# Shaping an antibody against an isochorismatase-like protein

Our target is an isochorismatase-like domain-containing protein from Actinomycetota. The site we are looking at combines several helices and strands with the loops beside them, and our binder is an antibody Fv. Nobody has measured binding here: every structure and every effect comes from computer prediction.

Here is the target: MTKTVNSSFYGEPDLDTWLRERGIDAVTVCGISTNHCCETTARMAGNLGYAVRFVLDATVAFDRRGPDGEVVPAETIRRVTAANLHDEFAAVVSTAEVLRPTASTLG

And here is the starting antibody: VH: QVQLVQSGAEVKKPGSSVKVSCKASGGTLNDETLGWVRQAPGQGLEWVGSVFPHFGNPNYARKFQGRVTITADKSSNIAYMELTSLRFEDTAVYYCARSPWHFFISIIAPDKDADDVWGQGTTVTVSS VL: QSALTQPPSASGSPGQSVTISCTGTYNDGEYGNDVSWYQQHAGKVPKLMIFEVSKRPSGVPDRFSGSKSGNTASLTVSGLQAEDEADYYCSSLDFIQLGEVFGGGTKLTVL

The two are predicted to dock like this:
């Protein structure tokens, strides 16, 4: 894919068309970066009607300098991205959380 | 009707490299994610990596990072797996197969088409 | 980090049902449909029997069924036949390596 923007859905070839043609209606988002490509892709997929799983600890964020000159730590950026996406565009999960045994498994 | 035909058996010395080919016929590699899976004698299946030629980059199991390169030549309809710095424990049958998942930049999607296709396997023996 | 655990063996008599478990899958509801099952007869290439937890490829008999509860996926073979004697592997997605992982395999013996 040729990527000049912060979303996989603007690349070539047209990903939305490719997925629709194959009946794919659920996707998992991970990779680099949490608050740019991953977040933008998750927002677009959610708006396009996909069921989206956003695997937060499988994304990478970096420290960023804000317009006030102060550095915002990567962990703060990830936390805010998670809050912005969860239950609105995606189900935000962590690998530790989804691997933890549940009461339904009884052990 | 896609069929996958792999290159023949290889005997290699430790420290050398091997490159296994996987040619598709009856279809094109451009529309498929191809996985590479190995099986050591008497052992289970082990995922090595995959490539989706249409959308680009390969993915590798962490165990093989730095030693494996998976590529595809769209014009010849052939995929390749090259493993370097061979060790005795790399002795195995290496399969190419259609992957049940598609890996894009930032997105993983399940394959909804369940056409199961495996190559016949390529035996690689690492021996001094 | 995901590791898929299967029992090393299972057995049953012709006509019975046998269930093979695969523990360590993701437990996140509708998004946890990332489990496949493969059958491998001795000396043969693997064959996909189940994908997306419970779906069968064309040509796979409906006596093969899959299910999942929490972190555990199951393959059930009902009406067991001699030809079902094989090794069975579960496979799932691994978000950390952006790839796949296989269980250790289960040898099914038909008695």
């Amino acid at each position: 894919m040729t990527k000049t923007v912060n979303s996989s859905f603007y690349g070539e070839p047209d990903l939305d068309t490719w997925l629709r043609e194959r009946g794919i209606d659920a996707v998992t988002v991970c990779g680099i970066s949490t608050n740019h490509c991953c977040e933008t892709t998750a927002r677009m997929a959610g708006n396009l009607g996909y069921a989206v799983r956003f695997v937060l600890d499988a994304t990478v964020a970096f420290d960023r300098r804000g317009p006030d000159g102060e550095v915002v730590p990567a962990e703060t950026i990830r936390r805010v991205t998670a809050a912005n996406l969860h239950d609105e565009f995606a189900a935000v999960v962590s690998t530790a959380e989804v691997l933890r045994p549940t009461a339904s498994t009884l052990g | 009707q896609v069929q996958l035909v792999q290159s023949g058996a290889e005997v290699k010395k430790p420290g050398s490299s091997v490159k296994v080919s996987c040619k598709a016929s009856g279809g094109t590699l451009n529309d498929e994610t191809l996985g590479w899976v190995r099986q050591a004698p008497g052992q289970g299946l082990e995922w090595v990596g995959s490539v989706f030629p249409h959308f680009g980059n390969p993915n590798y199991a962490r165990k093989f990072q730095g030693r494996v390169t998976i590529t595809a030549d769209k014009s010849s309809n052939i995929a390749y797996m090259e493993l370097t710095s061979l060790r005795f424990e790399d002795t195995a049958v290496y399969y190419c197969a259609r992957s049940p998942w598609h890996f894009f930049i930032s997105i993983i999607a399940p394959d909804k088409d369940a056409d199961d296709v495996w190559g016949q396997g390529t035996t690689v023996t690492v021996s001094s | 980090q995901s590791a898929l655990t299967q029992p090393p063996s299972a057995s049953g008599s012709p006509g019975q049902s046998v269930t093979i478990s695969c523990t360590g899958t993701y437990n996140d509801g509708e998004y946890g449909n990332d489990v496949s099952w493969y059958q491998q007869h001795a000396g043969k290439v693997p064959k996909l029997m189940i994908f997306e937890v419970s779906k069968r490829p064309s040509g796979v008999p409906d006596r093969f069924s899959g299910s999942k509860s929490g972190n555990t996926a199951s393959l059930t073979v009902s009406g067991l036949q001699a030809e079902d004697e094989a090794d069975y592997y579960c496979s799932s997605l691994d978000f950390i390596q952006l790839g796949e992982v296989f269980g250790g395999g289960t040898k099914l013996t038909v008695l």

Numbering runs sequentially along each chain, not by an antibody scheme. Antibody residues are labelled heavy-chain or light-chain, and all others belong to the target.

At the outset, CDR-H2 rests on target Pro13 and Trp18. CDR-H3 makes backbone hydrogen bonds with Thr28 and Cys30, while the light chain covers Arg53, Val55 and Val98. We compare each candidate with the reference, meaning the best design so far.

## The light-chain loops and CDR-H3

We begin with light-chain D28N, in CDR-L1. The original aspartate forms a salt bridge with target Arg53 and lies against Val98. The D28N variant shows essentially unchanged predicted binding, so the reference stays. The asparagine gives up both partners and touches Val93, while light-chain Tyr26 picks up Thr95. Either the salt bridge is worth little, or the new packing makes up for it.

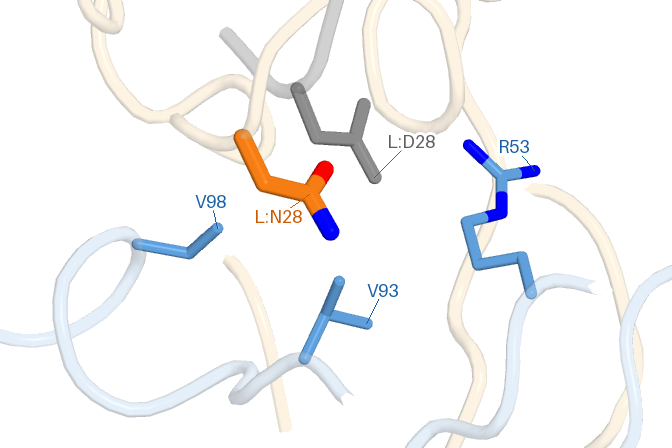
Light-chain D28N beside target Arg53, Val93 and Val98, with the old side chain gray, the new one orange and target residues blue. These views use one predicted model apiece and draw its polar contacts as dashes; the text follows the consensus of the predictions, so the two can differ.

Next comes heavy-chain S106N, in CDR-H3, where the serine pairs backbone to backbone with target Cys30. S106N is worth a look because it improves predicted binding, and it becomes the reference. Asparagine keeps that pairing and adds hydrogen bonds to the backbone of Cys30 and Ile32. Its longer side chain probably reaches peptide groups that serine cannot.

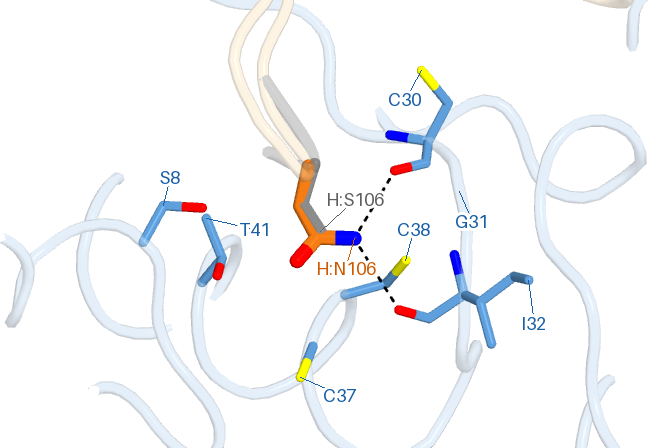
Heavy-chain S106N with target Cys30, Ile32 and their neighbours.

Now take light-chain Y26F, G32Y and L98I together. The tyrosine rests on target Val98 and Leu99, the glycine grazes Arg53, and the leucine meets Cys30. Seemingly, this candidate's predicted affinity is lower than the reference's, and we leave it behind. The isoleucine still meets Cys30, but neither new ring finds a lasting partner. Light-chain Tyr31 also loses Val52, and light-chain Asn71 its hydrogen bond to Val98. A loosened CDR-L1 is a plausible cause, though we cannot blame any one mutation.

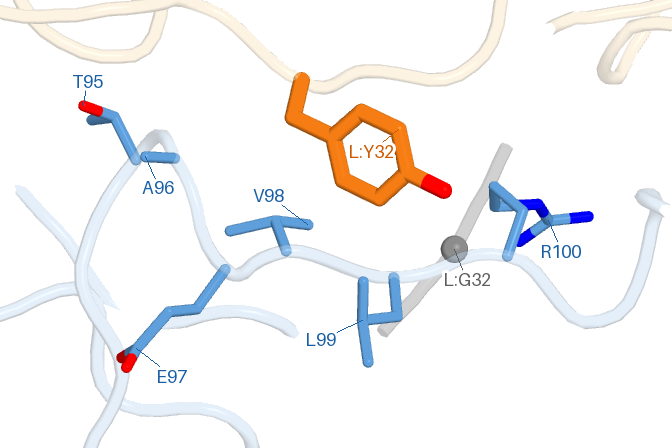
Light-chain G32Y near target Thr95 through Arg100, with the old binder laid onto the new pose.

Heavy-chain F104Y adds a hydroxyl to a CDR-H3 ring that sits against Leu15 and Trp18 on a target helix. Carrying F104Y, the antibody is predicted to bind worse than the reference, so phenylalanine stays. Tyrosine keeps Leu15 but loses Trp18, which suggests that this greasy patch accommodates a polar tip poorly.

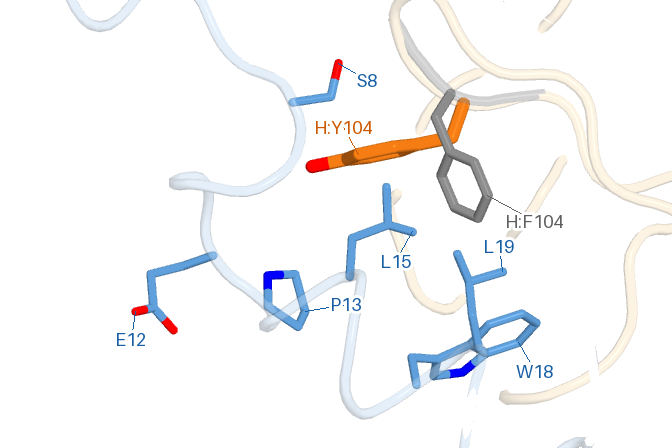
Heavy-chain F104Y with target Leu15, Trp18 and Leu19.

In CDR-L3, light-chain F95N replaces a ring that touches target Thr28, Arg53 and Val55. The variant shows greatly reduced binding in the prediction and is dropped. Asparagine contacts Val55 and Thr95, and despite small gains elsewhere, CDR-L1 loses packing with Leu99 and a backbone hydrogen bond to Val98. A small polar amide is probably poor cover for these strands.

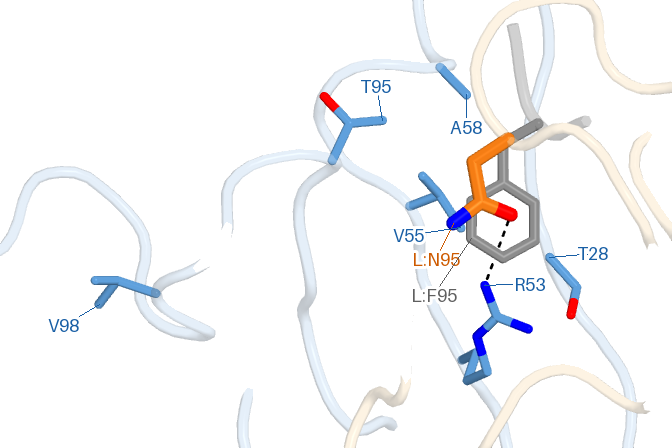
Light-chain F95N with target Thr28, Arg53, Val55 and Thr95.

## CDR-H2 and the length of CDR-H3

Our next candidate pairs heavy-chain F55Y, in CDR-H2, with heavy-chain P110V, in CDR-H3. The phenylalanine leans on target Pro13, while the proline only brushes Ile24 and Ala26. The pair deserves a look because it improves computed binding, and both mutations join the reference. Tyrosine covers Glu12 as well as Pro13, valine just skims Ile24, and heavy-chain Lys112 gains a salt bridge with Asp25. The hydroxyl may suit this partly polar target loop, or removing proline may let CDR-H3 settle. We cannot separate the two.

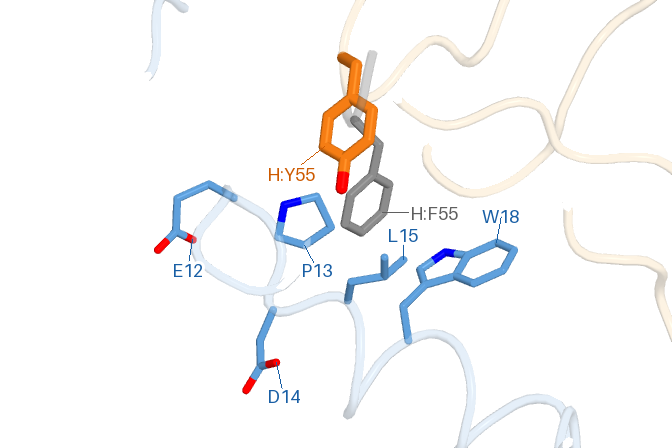
Heavy-chain F55Y with target Glu12, Pro13 and Trp18.

What about heavy-chain F52H with I108N? The phenylalanine contacts target Trp18, and the isoleucine lies over Cys30 while its backbone bonds to Thr28. Predicted affinity appears far lower than the reference's, so neither is kept. Histidine still meets Trp18 and the backbone bond survives, but the packing against Cys30 is gone. Both mutations make a hydrophobic contact more polar, and either could be costly.

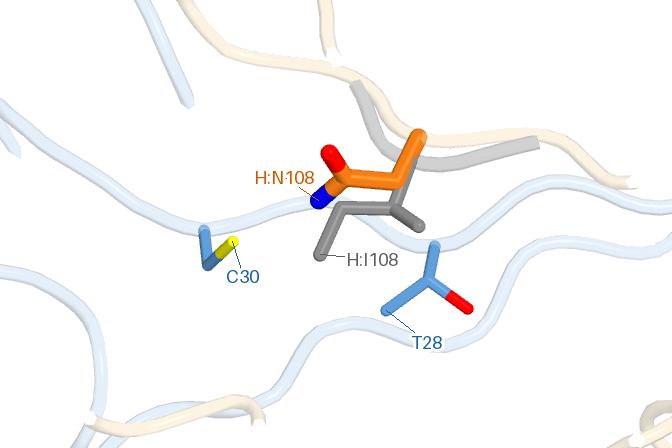
Heavy-chain I108N with target Thr28 and Cys30.

Now we combine heavy-chain I107F and K112M with light-chain N33E. The isoleucine nestles among target Phe9, Val27 and Thr41. The lysine touches Ile24 and pairs with Asp25, while the asparagine has no consistent partner. Carrying all three, the antibody is expected to bind far worse than the reference, which stands. The prediction cannot place it reliably, so we have no new contacts to read. A ring might overcrowd the isoleucine's niche, and methionine cannot form a salt bridge, but their roles here are conjecture.

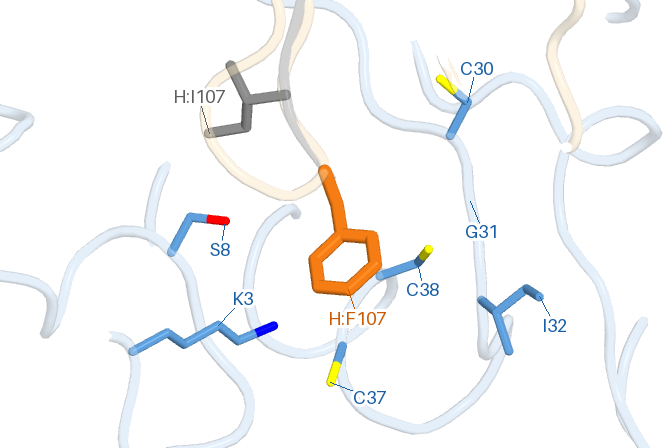
Heavy-chain I107F with target Ser8, Cys30, Cys37 and nearby residues.

Heavy-chain N106D comes with light-chain N27L. The heavy-chain asparagine bonds to the backbone of target Cys30 and Ile32 and touches Cys37, while the light-chain one hardly reaches Leu99. This variant shows about the same modelled binding, and the reference holds. Aspartate retains the backbone pairing with Cys30, but trades the other contacts for a salt bridge to Lys3 and a hydrogen bond to Thr41. The leucine makes no stable contact. One set of polar interactions may simply be replacing another.

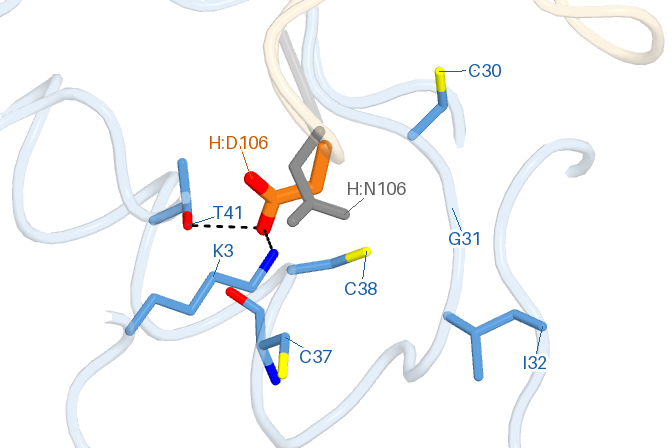
Heavy-chain N106D with target Lys3, Cys30, Ile32 and Thr41.

## The light chain around target Thr28 and Val98

Consider light-chain G32I, D34Y and F95L. In the current reference, neither the glycine nor the aspartate holds a target contact, and the phenylalanine rests on Thr28. The trio merits attention because it improves predicted binding, and all three go into the reference.

The antibody shifts its pose. Light-chain Tyr34 hydrogen-bonds to Thr28 and lies against Val98 and Leu99, while light-chain Leu95 fits against Val55, Thr95 and Val98. The new isoleucine has no regular partner. Light-chain Tyr31 moves from Arg53 to Thr95 and Ala96, and heavy-chain Asp31 gains a backbone hydrogen bond to Trp18. Fuller coverage of a largely hydrophobic surface is a likely explanation, with the credit going to the set.

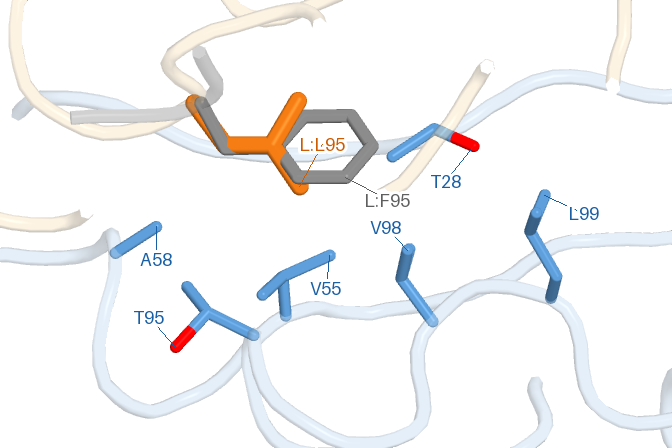
Light-chain F95L with target Thr28, Val55, Thr95 and Val98.

The next candidate carries light-chain Y34V and L95A, plus heavy-chain D31N. The tyrosine and leucine make the contacts we just saw around target Val98, while the aspartate engages Trp18 and Arg22. Its computed affinity seems lower than the reference's, so we set it aside. Valine loses touch with the target, and alanine only grazes Cys30 and Ala58. Asparagine keeps both partners but drops the hydrogen bond to Trp18. The smaller light-chain side chains probably fall short of the surface, although the heavy-chain mutation may contribute.

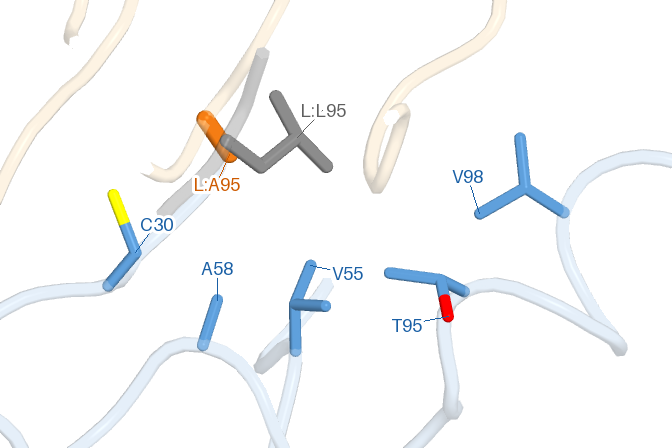
Light-chain L95A with target Cys30, Val55, Ala58, Thr95 and Val98.

## The heavy chain around target Pro13, Trp18 and Cys30

Here we have heavy-chain D31V, F52I and N106S. The aspartate engages target Trp18 and Arg22, the phenylalanine spans Pro13 and Trp18, and the asparagine bonds to Cys30 and Ile32. With these mutations, the antibody is predicted to bind worse than the reference, and none is retained. Valine loses Trp18 and isoleucine loses Pro13, though heavy-chain Tyr55 gains Trp18. Serine touches Cys38 but lacks asparagine's extra hydrogen bonds. That fits what S106N showed us alone, without proving it is the cause here.

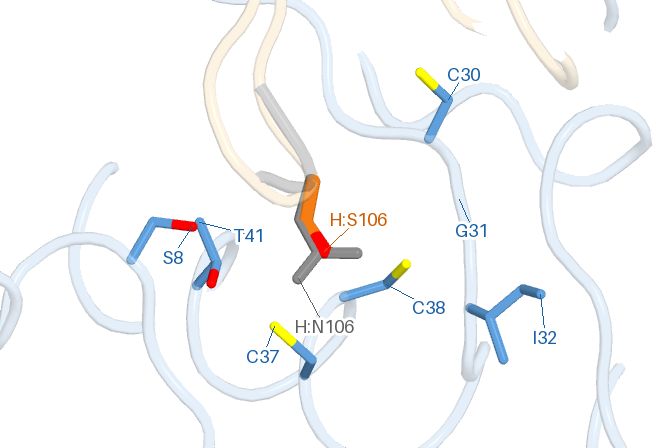
Heavy-chain N106S with target Cys30, Ile32, Cys37 and Cys38.

Heavy-chain F104I and N106L replace the ring on target Leu15 and Trp18 and the amide bonded to Cys30 and Ile32. The variant shows reduced predicted binding and is not carried forward. Isoleucine keeps both helix contacts, though heavy-chain Asp31 stops packing against Trp18. Leucine retains the backbone pairing and touches Gly31 and Cys37, but its side chain cannot hydrogen-bond. That loss may matter, and so may the missing ring.

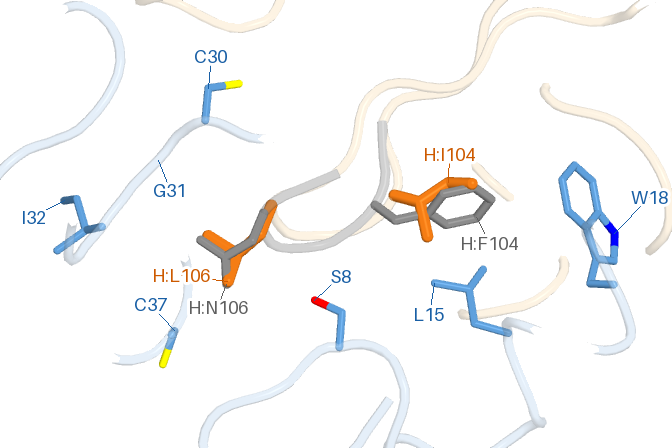
Heavy-chain F104I and N106L with target Leu15, Trp18, Cys30, Gly31 and Cys37.

Heavy-chain H54A trims a CDR-H2 histidine that sits on target Pro13. H54A is worth a look because it hardly moves predicted binding, leaving the reference in place. Alanine still touches Pro13. Meanwhile, target Arg22 gains a salt bridge with heavy-chain Asp31 and loses one with heavy-chain Asp111, and heavy-chain Ala109 leaves Ile24. The histidine ring appears dispensable.

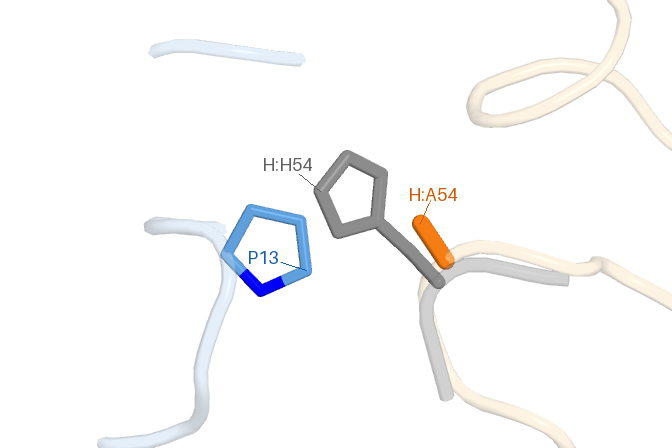
Heavy-chain H54A with target Pro13.

## The whole interface

The best design carries heavy-chain F55Y, S106N and P110V with light-chain G32I, D34Y and F95L. It is predicted to bind far better than the starting antibody, and its interface is modelled with confidence.

Here is its sequence: VH: QVQLVQSGAEVKKPGSSVKVSCKASGGTLNDETLGWVRQAPGQGLEWVGSVFPHYGNPNYARKFQGRVTITADKSSNIAYMELTSLRFEDTAVYYCARSPWHFFINIIAVDKDADDVWGQGTTVTVSS VL: QSALTQPPSASGSPGQSVTISCTGTYNDGEYINYVSWYQQHAGKVPKLMIFEVSKRPSGVPDRFSGSKSGNTASLTVSGLQAEDEADYYCSSLDLIQLGEVFGGGTKLTVL

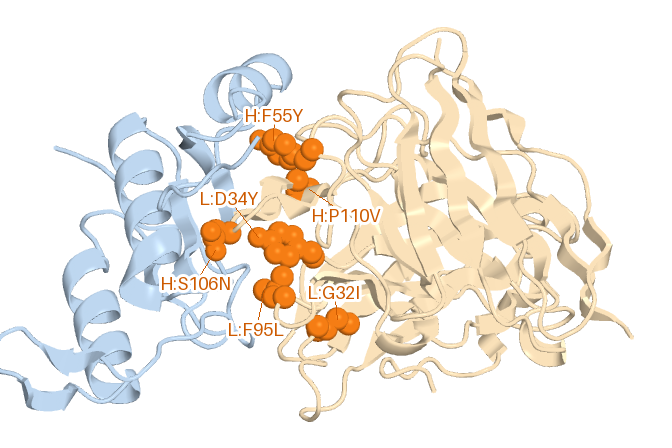
The final complex, with the target pale blue, the antibody pale orange and side chains that differ from the start as orange spheres.

So what does this target want? The predictions favor a CDR-H3 whose backbone pairs with target Thr28 and Cys30, with a polar side chain longer than serine at heavy-chain 106. Asparagine has the clearest support, and aspartate looks comparable. Around it, they favor hydrophobic heavy-chain residues: phenylalanine at 104 and, on evidence from combined mutations, phenylalanine at 52 and isoleucines at 107 and 108. Heavy-chain Tyr55 and Val110 are favored as a pair.

On the light chain, they favor substantial hydrophobic cover for target Val55, Val98 and Leu99, supplied here by light-chain Tyr34 and Leu95. Light-chain Asp28 and heavy-chain His54 seem to matter less.

The clearest things to avoid are a hydroxyl on the ring at heavy-chain 104 and a small polar residue at light-chain 95. More tentatively, the predictions argue against shrinking light-chain 34 and 95, making heavy-chain 52 and 108 polar, or adding bulk at heavy-chain 107 while removing the charge at heavy-chain 112.